# Minibinder design against a Nudix hydrolase domain-containing protein

Target, a Nudix hydrolase domain-containing protein: MDAYVGVVLIDAKERVFLIKEDDKNHISRGRWNLPGGSVDRNESLPEAALRETKEETGCDVRITSLLGVYECKKSDKNWLYVVFEARLAKERRGRPVDPEVKEGKWFTKNEFLHLDSSQIVHPDMQLVYNVAIGERGLDINCVKYINYDDQ

Starting binder: MKRYRVKVTFILVDDPDNPRELEFILFTEDFSNLKEIAKFVAEGIYGSPVDEDSVRLEVEELN

Modelled complex:
Amino acid sequence: MDAYVGVVLIDAKERVFLIKEDDKNHISRGRWNLPGGSVDRNESLPEAALRETKEETGCDVRITSLLGVYECKKSDKNWLYVVFEARLAKERRGRPVDPEVKEGKWFTKNEFLHLDSSQIVHPDMQLVYNVAIGERGLDINCVKYINYDDQ
Amino acid sequence: MKRYRVKVTFILVDDPDNPRELEFILFTEDFSNLKEIAKFVAEGIYGSPVDEDSVRLEVEELN
């Protein structure tokens, strides 16, 4: 089973960092996405998350929790998308070192939660974000704050 | 796609005296592969084999 990682990178003001890749051959296709990528054969999932985040945001981060896992299927291929929460380890002074990242942006909570499905790669990104900001994961259950019924 | 809150407890083969626990939201179309997914994620998090017979799951479907 193949795995890819994503990172909900959050600062002290609950802003979230998203990237946009200008590559129509990737699932992002010009939409906002979480930092992340494929897992190398010699690294753990958190190690891949740290590496991809540094490459794509230039930030030093700390993985703080596992948020969610998406089971993805396409044709004869099956993979997992494993999403972590991360926080800045140092001040936000880094710059992306990955040339394929065309744009990176910190979104405020309101900006991010008001993005529609045409602007983001995975509509459930907002659900895992709500878990990460302490919306009482169990009793809040992201469902309270995000309408995921085919709307 | 359906959403589940999953809590998995397990033992790593190479560290049998230290039970581990993970909790996450699983987004999937069906429920039948949950143990396989949870084991894979646990092994990926720790970079180490999981004792398959040690795997225990608590699962709640989310609305």
């Amino acid at each position: 089973m193949d795995a890819y990682v994503g990172v909900v990178l959050i600062d002290a003001k609950e802003r979230v960092f998203l990237i946009k890749e200008d590559d129509k051959n990737h699932i992002s296709r010009g939409r906002w996405n979480l930092p992340g990528g494929s897992v190398d054969r010699n690294e753990s999932l958190p190690e891949a998350a740290l590496r991809e985040t540094k490459e794509e945001t230039g930030c030093d981060v700390r993985i703080t929790s596992l948020l969610g896992v998406y089971e993805c299927k396409k044709s004869d291929k099956n993979w997992l998308y494993v999403v972590f929460e991360a926080r800045l380890a140092k001040e936000r002074r880094g710059r992306p070192v990955d040339p394929e990242v065309k744009e990176g942006k910190w979104f405020t909570k309101n900006e991010f939660l008001h993005l529609d499905s045409s602007q983001i790669v995975h509509p459930d990104m907002q659900l895992v974000y709500n878990v990460a900001i302490g919306e009482r994961g169990l009793d809040i259950n992201c469902v309270k704050y995000i309408n995921y019924d085919d709307q | 796609m359906k959403r589940y809150r999953v809590k998995v407890t397990f033992i790593l083969v190479d560290d049998p005296d230290n039970p581990r626990e993970l909790e996450f939201i699983l987004f999937t179309e069906d429920f039948s592969n949950l143990k396989e997914i949870a084991k894979f994620v646990a092994e990926g998090i720790y970079g180490s084999p999981v004792d398959e017979d040690s795997v225990r799951l608590e699962v709640e479907e989310l609305n």

All structures and binding outcomes described here were computed by a model, and none was measured.

## The binder's second strand and the adjoining helix

Round 1 swapped the binder's F to V at position 24, F to W at position 27 and I to V at position 37, a combination computed to be highly unfavorable. In the starting design, F24 lay against target L66 and V69, and I37 against target E71 and L80. F27 formed backbone hydrogen bonds with target V69 and E71 while its ring touched Y70, D124, L127 and V128. The variant could not be placed reliably. Shrinking two side chains while enlarging a closely surrounded one may have spoiled the fit.

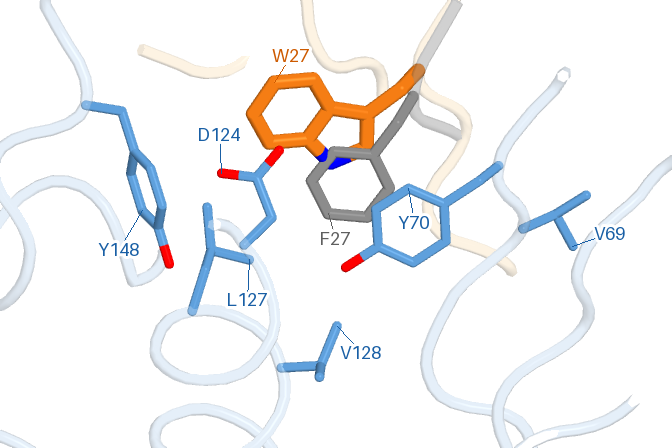
F to W at position 27, overlaid on the earlier pose near target Y70, D124, L127 and V128, with the old side chain gray, the new one orange and target residues blue. In every panel, a dashed line is a polar contact in that particular model; a bond that most other predictions lack is treated as absent in the text.

Round 2 swapped F to Y at positions 24 and 40, with essentially no change in predicted affinity. Binder Y24 still covered target L66 and V69. Y40, in the helix, kept its contacts with target M1, A3 and L80 and added a hydrogen bond to the M1 backbone. Both sites apparently had room for a hydroxyl, but the starting design was retained.

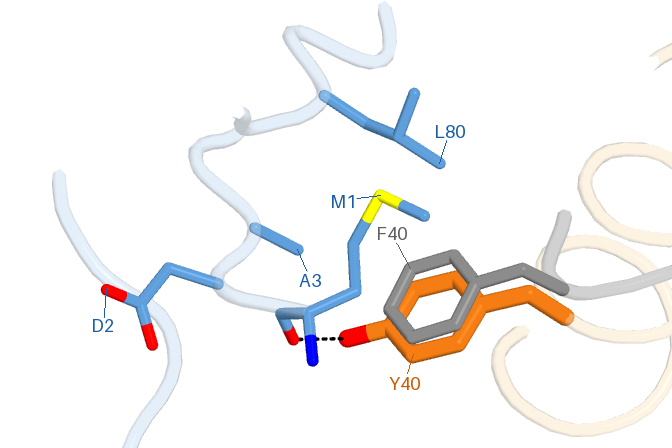
F to Y at position 40, with target M1, D2, A3 and L80.

In round 3, F to M at position 24, L to F at position 26 and N to D at position 63 were predicted to weaken binding. Binder M24 and F26 touched the same target residues as their predecessors, and position 63 stayed out of contact. Binder I45 lost touch with target P46, but the contacts offered no clear explanation.

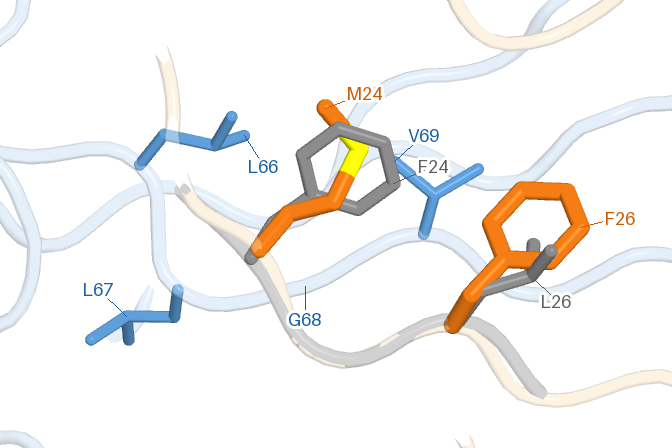
F to M at position 24 and L to F at position 26 beside target L66 to V69, with the old binder overlaid on the new pose.

Round 4 combined R to Q at position 3, F to Y at position 27 and N to V at position 63. Computed binding was about the same, and the swaps were not kept. Binder R3 had formed a salt bridge with target D124 and touched L127, whereas the neutral Q3 did neither. Y27 preserved both backbone bonds, but its ring packed only on target Y70. The pose shifted, and binder I25 lost its backbone bond to target L67. These losses were evidently tolerable in this combination.

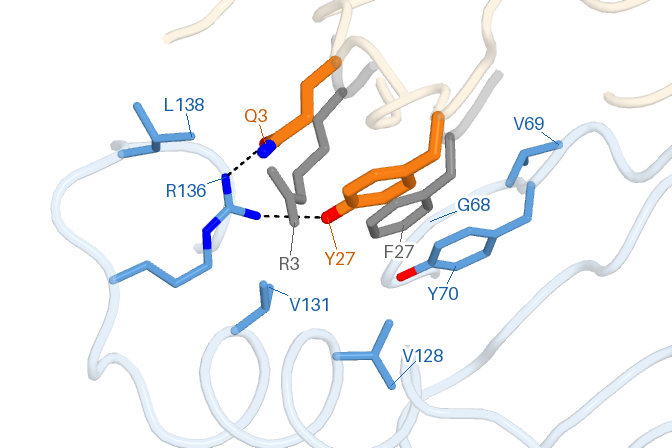
F to Y at position 27 and R to Q at position 3, with target V69, Y70, V128 and L138.

## Around target E71 and F84

Round 5 introduced T to S at position 28, S to N at position 32 and N to L at position 33, which together were expected to reduce affinity. Binder S28 kept the threonine's hydrogen bond to target E71. Position 32 remained out of contact, and L33 lost the asparagine's marginal contact with E71. Leucine offers a carboxylate no polar partner, which may have mattered, although the pose also moved.

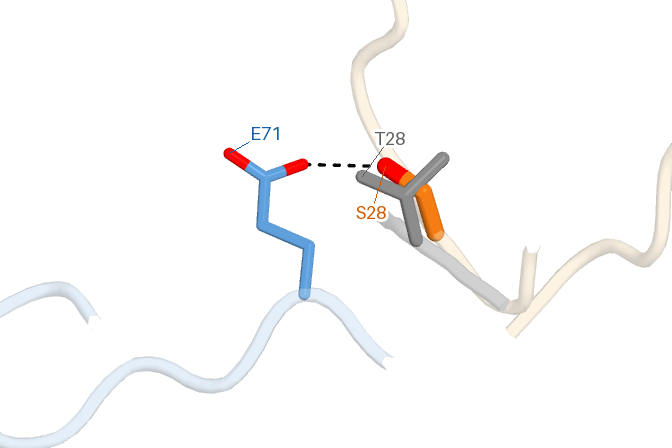
T to S at position 28 beside target E71, with the old binder overlaid on the new pose.

Round 6 paired T to L at position 28 with I to L at position 45, and the complex was predicted to be destabilized. Binder L28 could only pack against target E71 where threonine had hydrogen-bonded, while the binder's L45 still touched target P46 and F84. In the shifted pose, binder S32 bonded to E71 and I25 lost its bond to target L67. Placing a nonpolar group against the acid was a plausible cost.

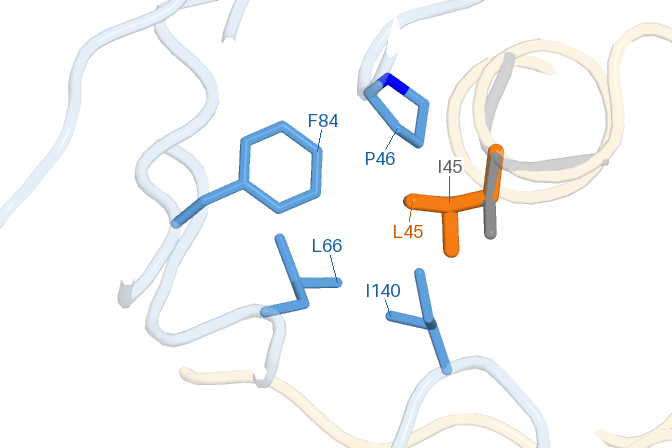
I to L at position 45 among target P46, L66, F84 and I140, with the old binder overlaid on the new pose.

## The strand pairing and its flanking side chains

The swaps in round 7 were I to V at position 25, F to A at position 27 and F to Y at position 40. This variant was predicted to bind far more weakly. Binder A27 kept its backbone bonds but had no ring to reach target Y70, D124, L127 or V128, and V25 bonded to V69 but no longer to L67. Y40 behaved as in round 2, so suspicion fell on the two strand swaps, particularly the loss of the ring.

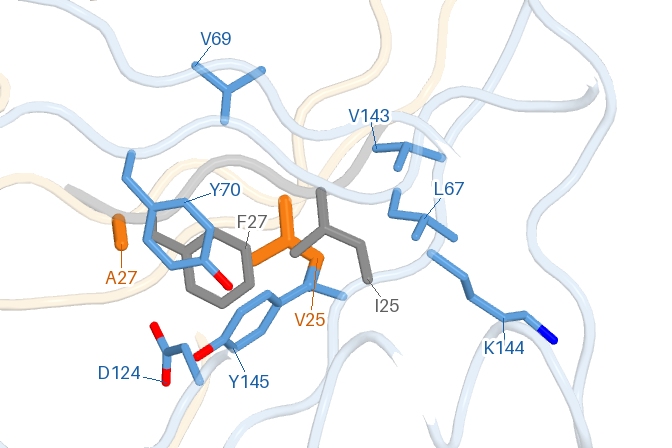
F to A at position 27 and I to V at position 25, with target L67, V69, Y70 and D124.

For round 8, R to Q at position 3, E to I at position 23 and F to L at position 24 were computed to be strongly unfavorable. Binder Q3 lost the salt bridge, I23 lost a faint contact with target L66, and L24 only grazed L66 and no longer reached V69. As the binder shifted, F27 left target D124 and L127 for V143, and the backbone bond to L67 broke. Since Q3 had been tolerated in round 4, the swaps at 23 and 24 were the likelier source.

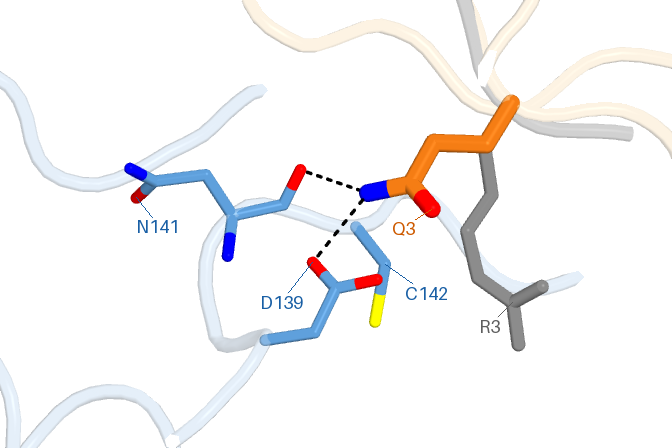
R to Q at position 3 near target D139, N141 and C142, with the old binder overlaid on the new pose.

Round 9 swapped L to Y at position 26, F to I at position 27 and I to Y at position 37. Predicted affinity fell sharply, and no dependable pose emerged. Tyrosines may have crowded the places where binder L26 met target V69 and I37 met E71 and L80, while isoleucine could not reproduce the flat ring of F27.

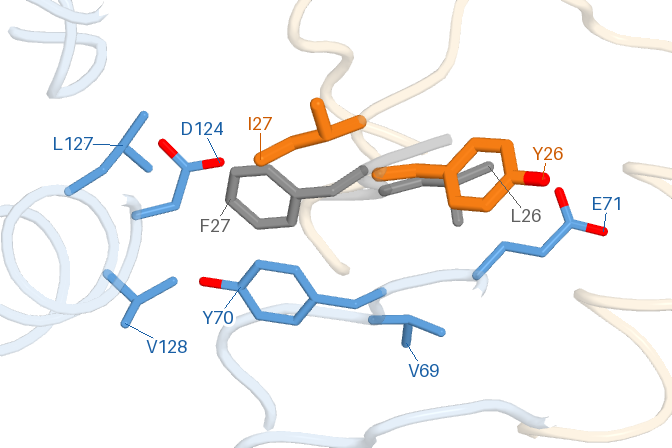
F to I at position 27 and L to Y at position 26, overlaid on the earlier pose near target V69, Y70, E71 and L127.

In round 10, F to H at position 24 and F to Y at position 27 were predicted to destabilize the complex severely. The model found no trustworthy arrangement. Binder Y27 had been tolerated in round 4, which suggested that the polar histidine suited target L66 and V69 poorly, alone or in combination with the tyrosine.

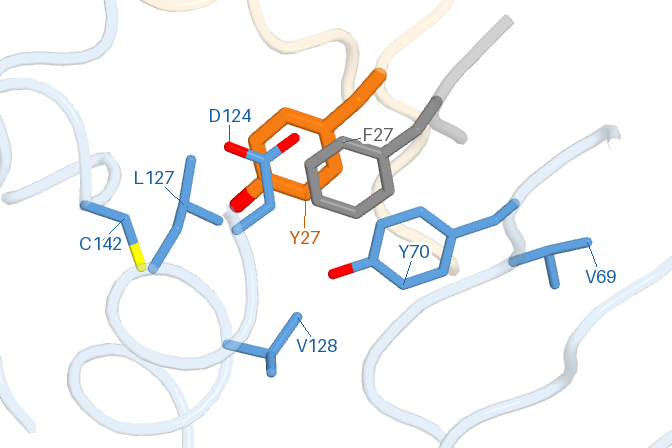
F to Y at position 27, overlaid on the earlier pose near target Y70, D124, L127 and V128.

Round 11 swapped F to V at position 40, V to I at position 41 and N to D at position 63. The set was computed to be roughly neutral and was not carried forward. Binder V40 kept only target L80 from the phenylalanine's contacts, but I41 now reached L80 as well as V69, and I37 picked up target M1. Neighboring helix residues may thus have compensated for the smaller side chain, even though the shifted strand lost contacts with target L67, D124 and V128.

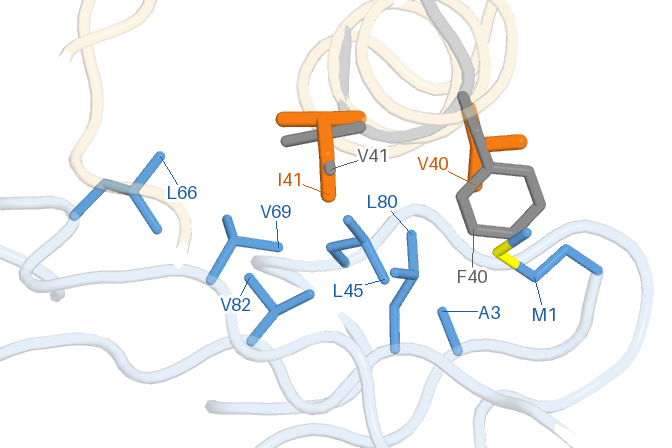
V to I at position 41 and F to V at position 40, with target M1, A3, V69 and L80.

With E to R at position 23, L to Y at position 26 and F to W at position 27, round 12 was expected to reduce affinity greatly. No reliable pose was available to show the new contacts. The variant reversed a charge near target L66 and enlarged adjacent binder residues at V69 and Y70. Crowding was plausible, but neither Y26 nor W27 was tested alone.

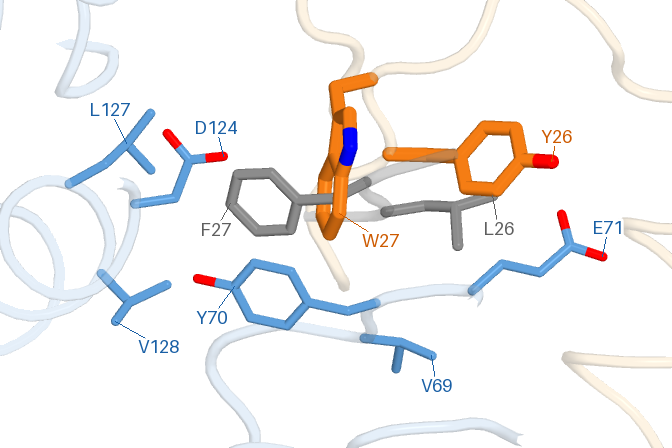
F to W at position 27 and L to Y at position 26, overlaid on the earlier pose near target V69, Y70, D124 and L127.

Round 13 swapped I to V at position 25 and L to Q at position 62, giving a design predicted to bind more weakly. As in round 7, binder V25 lacked the backbone bond to target L67. The pose moved, and F27 slipped off target D124 and V128. Position 62 made no steady contact, so isoleucine may have helped seat the strand, although similar losses had been tolerated in round 11.

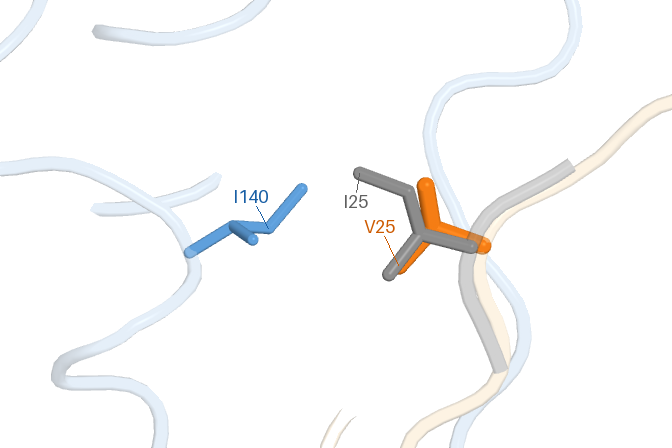
I to V at position 25 near target I140, with the old binder overlaid on the new pose.

## The helix ends and the patch at target L66 and V69

Round 14 swapped I to V at position 45 and E to D at position 61, and the variant was predicted to bind more tightly. It became the best design so far. Binder V45 kept the contact with target F84 but gave up P46, while position 61, in the third strand, stayed away from the target. The shorter valine may have fitted more comfortably, but no new contact explained the gain.

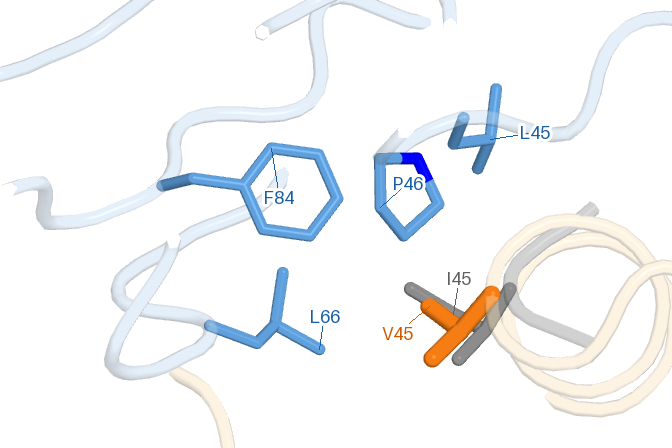
I to V at position 45, with target L45, P46, L66 and F84.

Building on that design, round 15 swapped F to Y at position 24, L to V at position 34 and D to N at position 61. These were expected to enhance affinity, and all three were kept. Binder Y24 maintained the packing on target L66 and V69, and positions 34 and 61 made no steady contact. The pose shifted, and binder N33 gained a hydrogen bond to target E71. That bond may have contributed, but no single swap could be credited, and Y24 had brought no gain in the round 2 pairing.

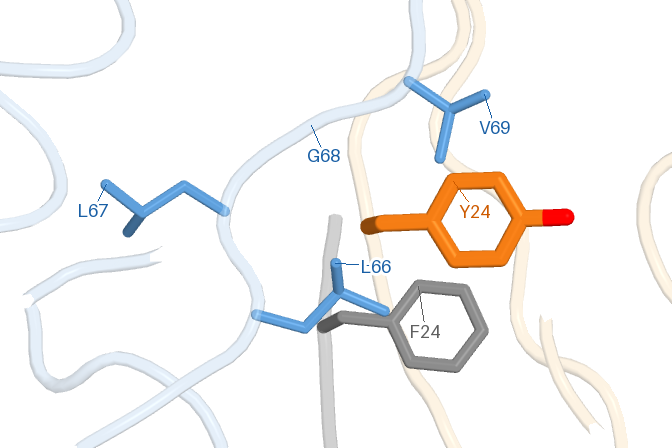
F to Y at position 24, with target L66, L67, G68 and V69.

Round 16 added F to Y at position 27 and V to E at position 41 to the new best design so far. The pair was computed to be very unfavorable, gave no credible pose and was discarded. Binder V41 had rested on target V69, so glutamate probably forced a charge against a hydrophobic surface. Y27 could also have contributed.

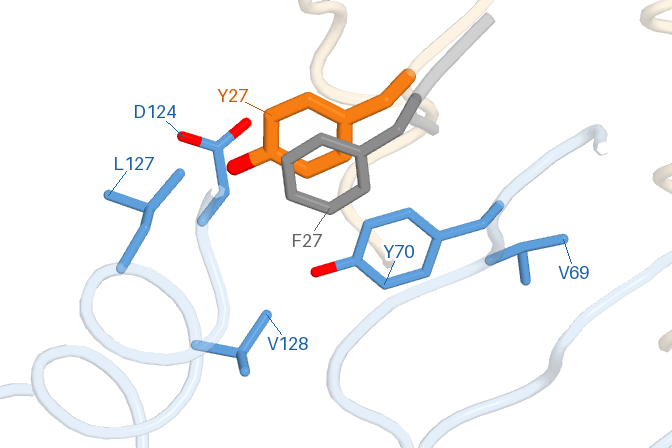
F to Y at position 27, overlaid on the earlier pose near target V69, Y70, D124 and L127.

## The interface as a whole

The best design overall came from round 15. It differed from the start by Y24, V34, V45 and N61, had a confidently modelled interface and was predicted to bind far more tightly.

Its sequence: MKRYRVKVTFILVDDPDNPRELEYILFTEDFSNVKEIAKFVAEGVYGSPVDEDSVRLEVENLN

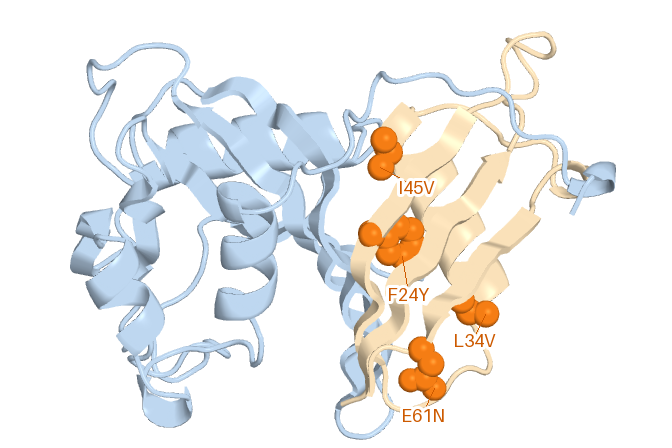
The whole final complex, with the target pale blue, the binder pale orange and the side chains that differ from the start as orange spheres.

For this target, the predictions favored a binder strand paired through the backbone of positions 25 and 27 with target L67, V69 and E71. The preferred side chains were phenylalanine or tyrosine at 24 over target L66 and V69, isoleucine at 25, leucine at 26, and phenylalanine at 27 against Y70, D124, L127 and V128. On the helix, they favored hydrophobic residues at binder positions 37, 40 and 41 to cover target V69 and L80, and valine at 45 against F84. Binder T28 and N33 supplied polar partners for target E71. Salt bridges from binder R3 to target D124 and from D30 to K73 persisted, although the first was dispensable in one variant.

The predictions disfavored designs with alanine, isoleucine or tryptophan at binder position 27, nonaromatic residues or histidine at 24, valine at 25, aromatics at 26, leucine facing target E71, or glutamate at 41. Tyrosine at 27 was tolerated in only one of three combinations. Because every round combined swaps, these preferences remained inferences about the individual positions.